# Fitting a nanobody to a YpoC-like domain

The surface this nanobody covers is a helical face of a YpoC-like domain-containing protein from Bacillales. Leucines and alanines lie there alongside a glutamine, a lysine and several acidic residues.

Target sequence: MNIDAITKEKIDEWFAEWALLEAQIHAAHQARNGKAKGLMEEAIRLFERLVNEAGEEVLPINGVERLTFIKTKPGQYACYRQIDELFKETKKRTARLRLQATKR

Starting nanobody (VHH): EVQLVESGGRLVRTGGSLRLSCAASGRTFNIIQTGWFRQAPGKEREVVAAIYVPGDVIWHADFVKGRFTISRDNAKNTVYLQMNSLKPEDTAVYYCAALIRLSDGSVKFYWGQGTQVTVSS

Structure prediction before any mutation:
């Protein structure tokens, strides 16, 4: 899969899905209700689907190592913060790569 | 073949109330999370409220806190947004969305087509 084949609509779906998960993970941590882990597992699956479909060139620096750490303790607040950064960086890289593709 | 269909958007006066509905139809599926987004003219889509179905984890954005309430009816596969004390800045197209586990185990995100809410002064 490469970035040229991915539609704007699909990218918007990925980051809309993250918006829903992020809001709920934040709320789960604020409530200390033990629900963040399950939500984080969904977020990890989303991130993996995104990279698989868009291609590894969208993956942020050290993204494999960072995701591996997140998978070890997904219920921790620090891991939520780290996956939020991965999504932000991936969004920027995806937008940059798509812009470069459209200039051709 | 899951479809999300919103209804209930209309013109209402400032201070009024409105209830939006989003019905999910289609073959067997498990809703993992669902929520409402809105998009005002010239603005980006923003999340308004959400439910994570396992454990019923509910969230509302600060800009609607105390005024809007998300809820759902499992028997009808329907999600609601009760909107009270409406303000002109609530004018937007409202979209429901759901993350759904299909019978083959795959997970897919769905949008509704949107329903227009207009709040007059």
């Amino acid at each position: 899969m490469n970035i040229d084949a991915i539609t704007k609509e699909k990218i918007d779906e990925w980051f809309a899905e993250w918006a829903l998960l992020e809001a709920q993970i934040h709320a789960a941590h604020q409530a200390r209700n033990g629900k963040a882990k399950g939500l984080m597992e969904e977020a990890i699956r989303l991130f993996e689907r995104l990279v698989n479909e868009a291609g590894e060139e969208v993956l942020p620096i050290n993204g494999v190592e960072r995701l591996t750490f997140i998978k070890t303790k997904p219920g921790q607040y620090a891991c939520y913060r780290q996956i939020d950064e991965l999504f932000k960086e991936t969004k920027k890289r995806t937008a940059r790569l798509r812009l470069q593709a459209t200039k051709r | 073949e899951v479809q999300l269909v919103e209804s209930g958007g209309r013109l209402v006066r400032t201070g009024g109330s409105l209830r939006l509905s989003c019905a999910a139809s289609g073959r067997t599926f498990n809703i993992i999370q669902t929520g409402w987004f809105r998009q005002a003219p010239g603005k980006e889509r923003e999340v308004v409220a959400a439910i994570y179905v396992p454990g019923d984890v509910i969230w509302h954005a600060d800009f609607v806190k105390g005024r809007f309430t998300i809820s759902r009816d499992n028997a009808k596969n329907t999600v609601y947004l009760q909107m009270n004390s409406l303000k002109p800045e609530d004018t937007a197209v409202y979209y429901c969305a759901a993350l759904i586990r299909l019978s083959d185990g795959s997970v897919k995100f769905y949008w509704g087509q949107g329903t227009q809410v207009t709040v007059s002064s």

Residues are numbered sequentially along each chain, not by an antibody scheme. All structures and binding changes are computed rather than measured, and reflect how a model judges each variant's interface. Each variant is made from and compared with the current lead, initially the starting nanobody.

## V57L

Q: Binder V57, in CDR2, rests against target K35. Determine whether predicted binding rises after V57L.

A: No, it falls sharply. L57 contacts target Q24 and A28 and forms a backbone hydrogen bond with Q24, while binder Y52 loses its own such bond. The longer side chain may rearrange the loop at a net cost. V57 stays.

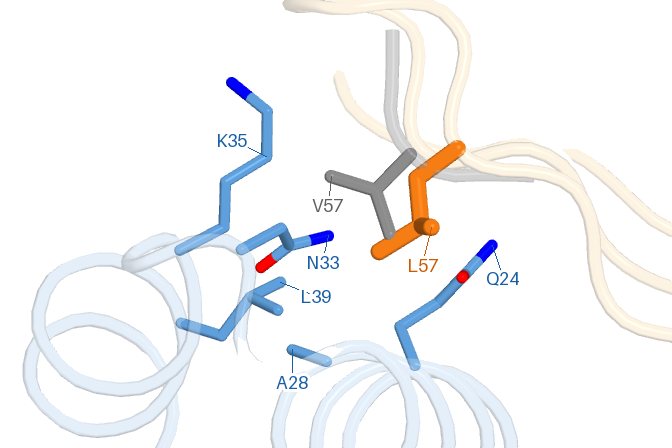
V57L, with the old side chain in gray, the new one in orange, and target Q24, A28, N33, K35 and L39 in blue. The close-ups each come from a single predicted structure, whose polar contacts are dashed; the text goes by what most predictions agree on, which may be fewer bonds.

## W59Y

Q: Binder W59, in CDR2, lies over target A23 and A27. Is the W59Y variant a weaker or stronger partner for the target?

A: Stronger, the model predicts, and it becomes the current lead. Y59 keeps both alanines and adds target Q24, while binder V47 reaches target A19 and L20. The smaller ring probably lets the neighbouring framework settle closer to the helix.

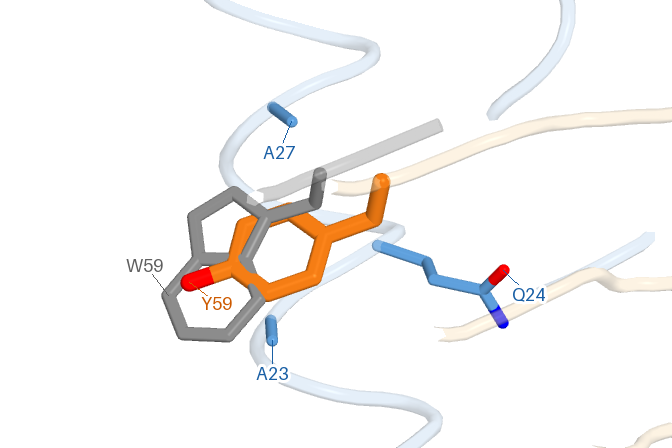
W59Y beside target A23, Q24 and A27.

## Q33N

Q: Binder Q33, in CDR1, touches target L20 and L21. Is Q33N harmful or helpful?

A: Helpful, by prediction, and it is carried forward. N33 exchanges the leucine contacts for a hydrogen bond to target Q24, and binder V47 gains target A23. The shorter side chain seems to place its amide better for pairing with the glutamine.

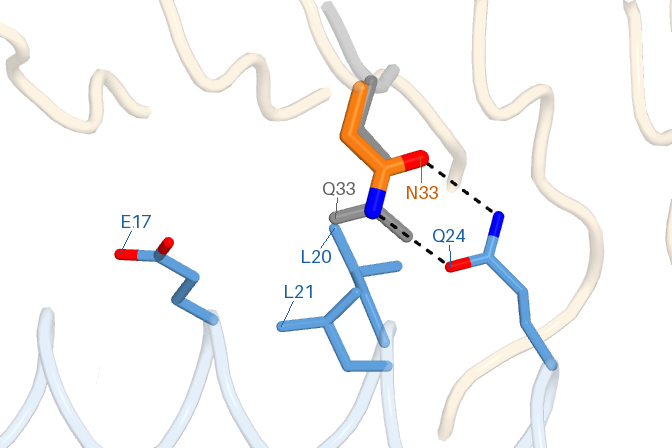
Q33N with target E17, L20, L21 and Q24.

## F109M

Q: Binder F109, in CDR3, spans target E13, A16, E17 and L20. State whether F109M is favourable or unfavourable for binding.

A: Strongly unfavourable in the model, so F109 stays. Methionine keeps all of these except E13, and binder Y52 loses its packing and hydrogen bond with target E42. A flat, rigid ring may brace the interface in a way a flexible chain cannot.

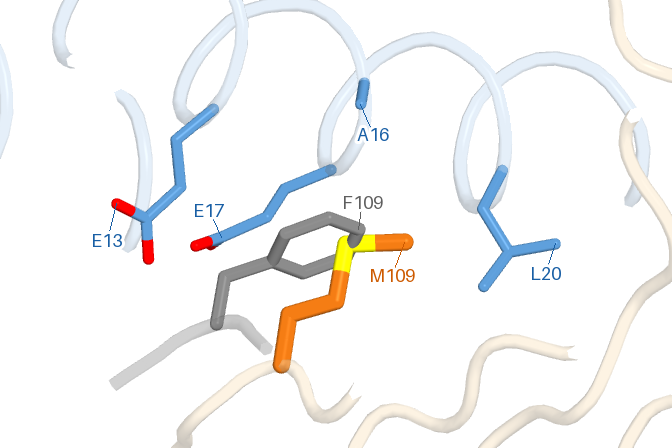
F109M against target E13, A16, E17 and L20.

## D56G

Q: Binder D56, in CDR2, has no consistent contact with the target. Determine whether predicted binding rises after D56G.

A: No, it stays about flat, and D56 is retained. Glycine makes no lasting contact either, suggesting that the acidic side chain contributes little.

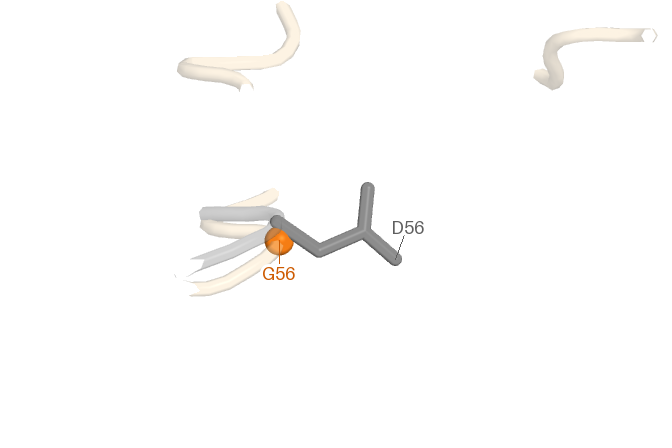
D56G, with no target residue near enough to draw.

## N33F and V107Q

Q: Binder N33 hydrogen-bonds to target Q24, and binder V107, in CDR3, touches target R49. Is the variant with N33F and V107Q a weaker or stronger partner?

A: Much weaker, it appears from the model, and neither replacement is kept. F33 contacts target L20, L21, Q24 and L39, and Q107 hydrogen-bonds to target E42. However, the hydrogen bonds from binder position 33 to target Q24 and from binder Y52 to target E42 disappear. Those losses may outweigh the added packing, though the two replacements cannot be judged separately.

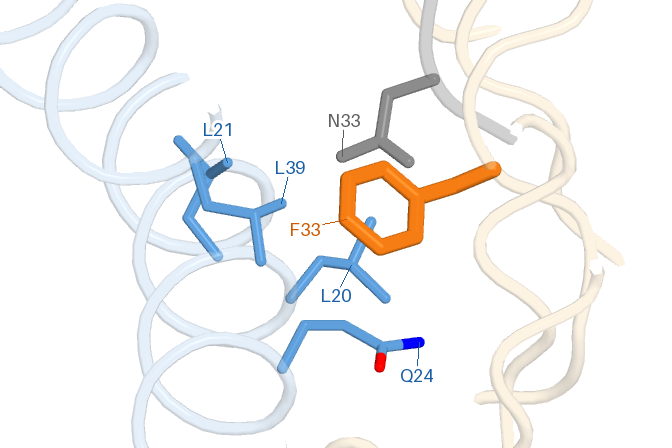
N33F among target L20, L21, Q24 and L39.

## N30T

Q: Binder N30, in CDR1, makes no sustained contact with the target. Is N30T harmful or helpful?

A: Neither, according to the prediction, and N30 remains. Threonine also fails to engage the target, which probably explains the indifference.

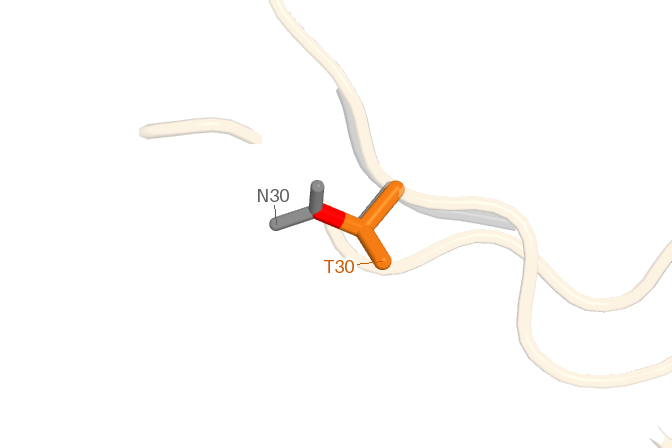
N30T, with no target residue within drawing range.

## Y52H and V107I

Q: Binder Y52, in CDR2, lies against target G38, L39 and E42 and hydrogen-bonds to E42, while binder V107 touches target R49. State whether Y52H with V107I is favourable or unfavourable for binding.

A: Neither; the pair looks neutral in the model and is not adopted. H52 keeps target L39 and the E42 hydrogen bond, while I107 has no regular partner. Binder D56 and V57 gain contacts as V47 and Y59 lose some, so the changes may cancel.

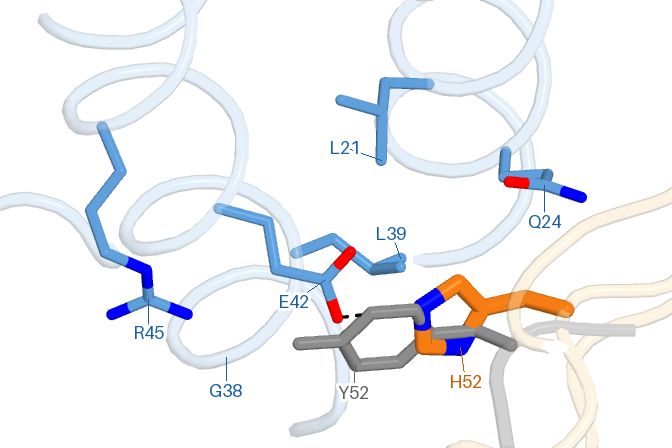
Y52H with target residues including G38, L39 and E42.

## G35V

Q: Binder G35, in CDR1, only grazes target L20. Determine whether predicted binding rises after G35V.

A: No, it falls steeply, and G35 stays. Valine finds no stable contact and the nanobody shifts on the target. Binder N33 loses its bond to target Q24, and binder F37 and V47 leave target L20. There is probably no room for a branched side chain in the original arrangement.

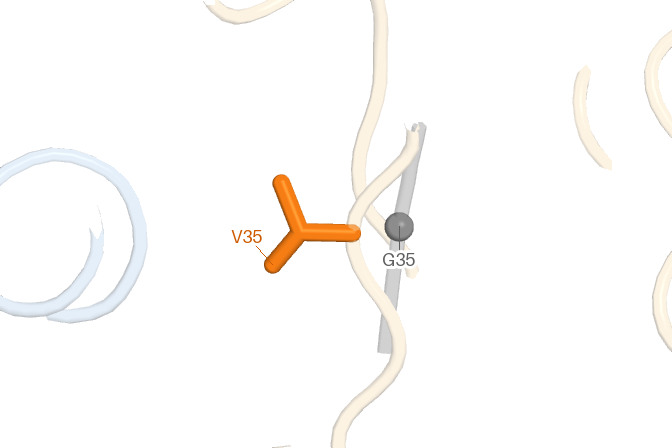
G35V, with the old binder laid onto the new pose and no target residue close enough to draw.

## Y52H and G55L

Q: Binder Y52 contacts target G38 and L39 and hydrogen-bonds to E42, while binder G55, also in CDR2, just brushes target K35. Is the variant with Y52H and G55L a weaker or stronger partner?

A: Stronger, as modelled, and both replacements enter the current lead. H52 preserves the E42 bond, and L55 covers target G38 and L39. Binder L55 and D56 form backbone hydrogen bonds with target K35, and binder V57 gains target Q24 and L39, although V47 and Y59 lose some packing. Since Y52H was neutral alongside V107I, the leucine's packing is a plausible source of the gain, but no variant tests it alone.

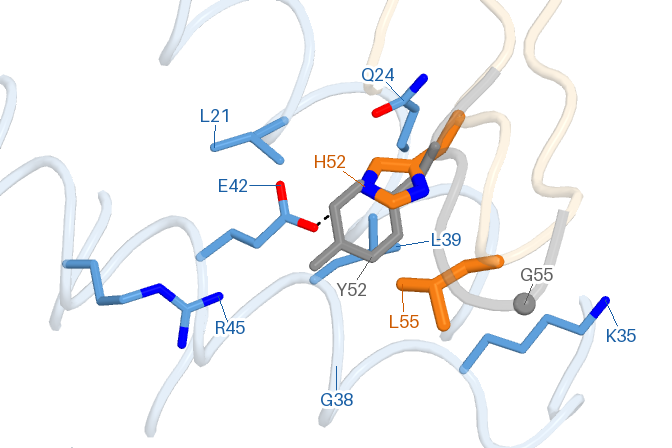
Y52H and G55L with target residues including K35, G38, L39 and E42.

## N33D and L55V

Q: Binder N33 now touches target L20 as well as bonding to Q24. Binder L55 covers target G38 and L39 and has a backbone bond to K35. Is N33D with L55V harmful or helpful?

A: Very harmful, the model indicates, and both are discarded. D33 still bonds to Q24 and V55 to K35, but their packing on L20, G38 and L39 is gone, as is binder H52's bond to target E42. Valine may be too short, and aspartate may be repelled by E42; either or both could be responsible.

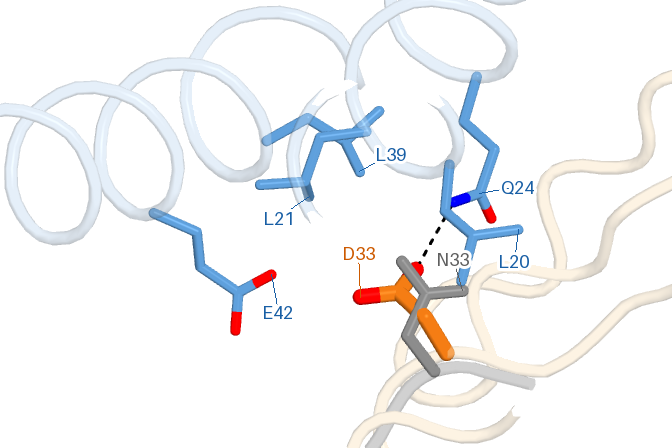
N33D near target L20, L21, Q24, L39 and E42.

## D56W

Q: Binder D56 now has a backbone hydrogen bond with target K35. State whether D56W is favourable or unfavourable for binding.

A: Neither; it is predicted to be neutral, and D56 stays. Tryptophan merely skims K35 and the bond is lost, suggesting that neither this bond nor the side chain matters much.

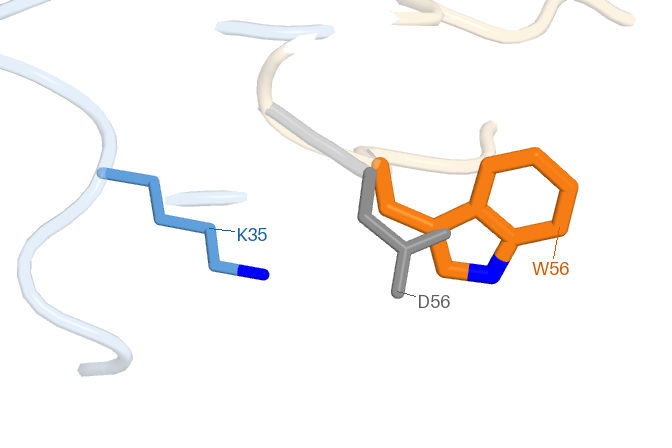
D56W beside target K35.

## H52S

Q: Binder H52 sits against target L39 and E42 and hydrogen-bonds to the latter. Determine whether predicted binding rises after H52S.

A: No, it falls a long way, so H52 is retained. Serine makes only glancing contact with target Q24 and L39, and binder L55 slips off target G38 and L39. Serine is probably too short to reach E42 or to support the loop as a ring does.

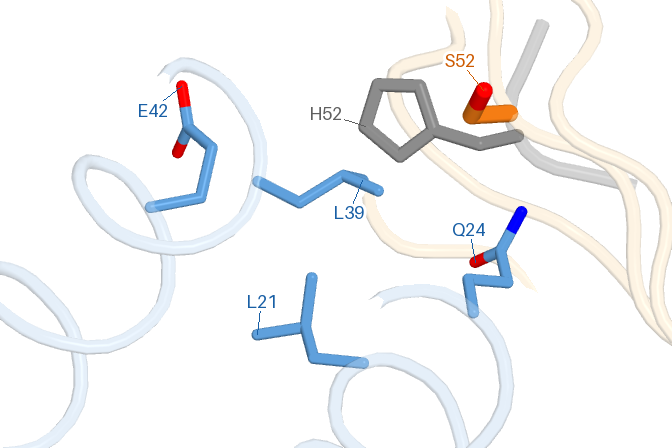
H52S with target L21, Q24, L39 and E42.

## L55H and D56W

Q: Binder L55 covers target G38 and L39, and both it and binder D56 have backbone bonds to target K35. Is the variant with L55H and D56W a weaker or stronger partner?

A: Apparently neither, in the prediction, and the current lead stands. H55 and W56 reproduce those contacts, so histidine seems large enough to do the leucine's job.

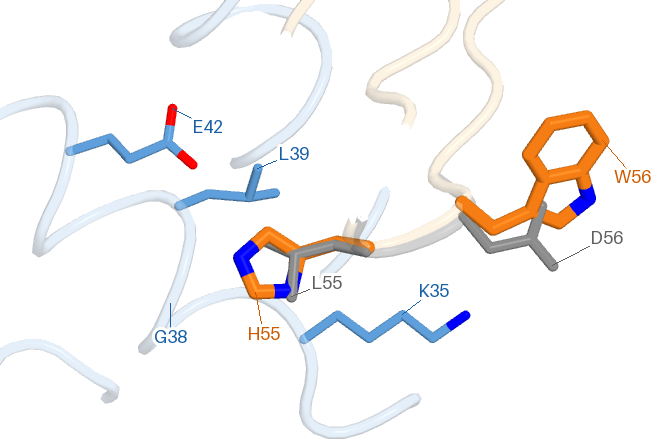
L55H and D56W near target K35, G38, L39 and E42.

## A50F and Y59L

Q: In the binder's CDR2, A50 touches target Q24 and Y59 touches target A23. Is A50F with Y59L harmful or helpful?

A: Severely harmful, as computed, and neither is kept. F50 meets target L20 and L59 meets target A23 and Q24, but binder F37 loses target A16 and A19, and binder N33 loses L20. Bulk at position 50 may lever the framework off the helix, though removing the tyrosine ring could also contribute.

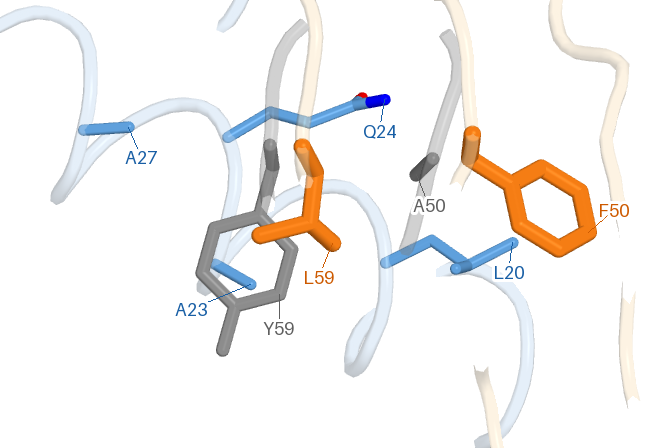
A50F and Y59L against target L20, A23, Q24 and A27.

## N33P and Y59R

Q: Binder N33 contacts target L20 and bonds to Q24, while binder Y59 rests on target A23. State whether N33P with Y59R is favourable or unfavourable for binding.

A: Highly unfavourable, by prediction, and the pair is dropped. The nanobody moves, with P33 holding no regular contact, while R59 touches target A23 and H26 and forms a salt bridge with E22. Proline cannot replace the amide's hydrogen bond, and arginine may favour a different placement, but their effects are not separated.

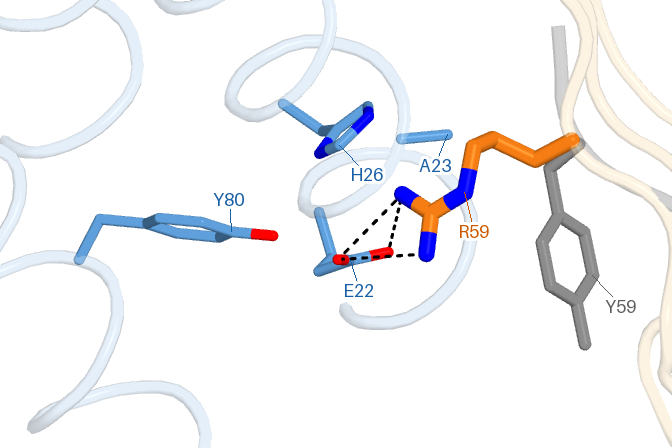
Y59R with target E22, A23, H26 and Y80, the old binder laid onto the new pose.

## N33K

Q: Binder N33 lies against target L20 and hydrogen-bonds to Q24. Determine whether predicted binding rises after N33K.

A: No, it falls, and N33 stays. Lysine forms salt bridges with target E17 and E42 but touches Q24 without a hydrogen bond, and binder L55 loses target G38. The charge pairing apparently does not repay the loss of a compact, well-placed amide.

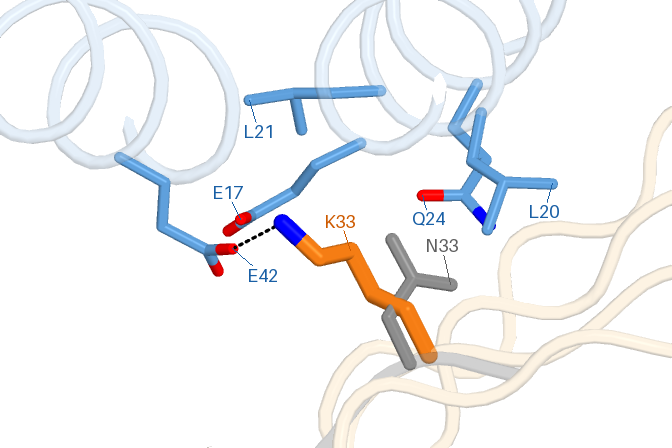
N33K among target E17, L20, L21, Q24 and E42.

## The final design

The best design carries Q33N, Y52H, G55L and W59Y. It is predicted to bind far better than the starting nanobody, and its interface is modelled with confidence.

Final sequence: EVQLVESGGRLVRTGGSLRLSCAASGRTFNIINTGWFRQAPGKEREVVAAIHVPLDVIYHADFVKGRFTISRDNAKNTVYLQMNSLKPEDTAVYYCAALIRLSDGSVKFYWGQGTQVTVSS

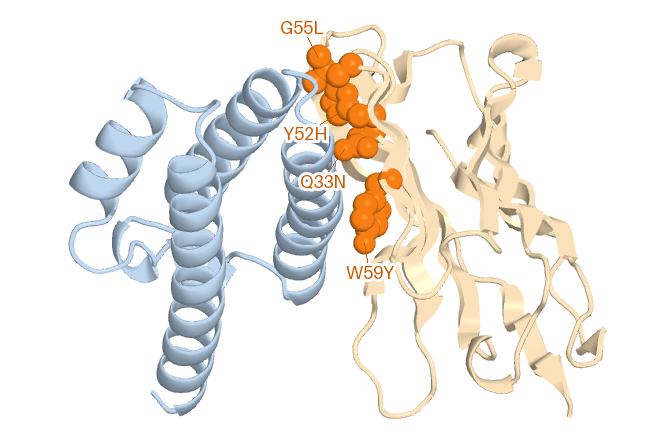
The final complex, with the target in pale blue, the binder in pale orange and the side chains that differ from the start as orange spheres.

## What this target wants from a binder

The predictions favour close, nonpolar packing over target A16, A19, L20 and A23, supplied by binder F37, V47, Y59, F109 and W111. Tyrosine does better than tryptophan at position 59, and phenylalanine much better than methionine at 109. Binder R45 and W111 add polar contacts with target D12, although no variant tests them.

Around target Q24, they favour a short, neutral hydrogen-bonding side chain at binder position 33, where asparagine beats glutamine and lysine. Near target G38, L39 and E42, they favour a ring at binder position 52 that can hydrogen-bond to E42, best seen as histidine paired with leucine or histidine at 55. Binder positions 30 and 56 tolerate the replacements tried.

The predictions argue against adding bulk at binder G35 or V57 and against shrinking position 52 to serine. They also disfavour the pairs N33F with V107Q, N33D with L55V, A50F with Y59L, and N33P with Y59R. New salt bridges or extra packing appear to be a poor trade when they cost the hydrogen bond between binder position 33 and target Q24.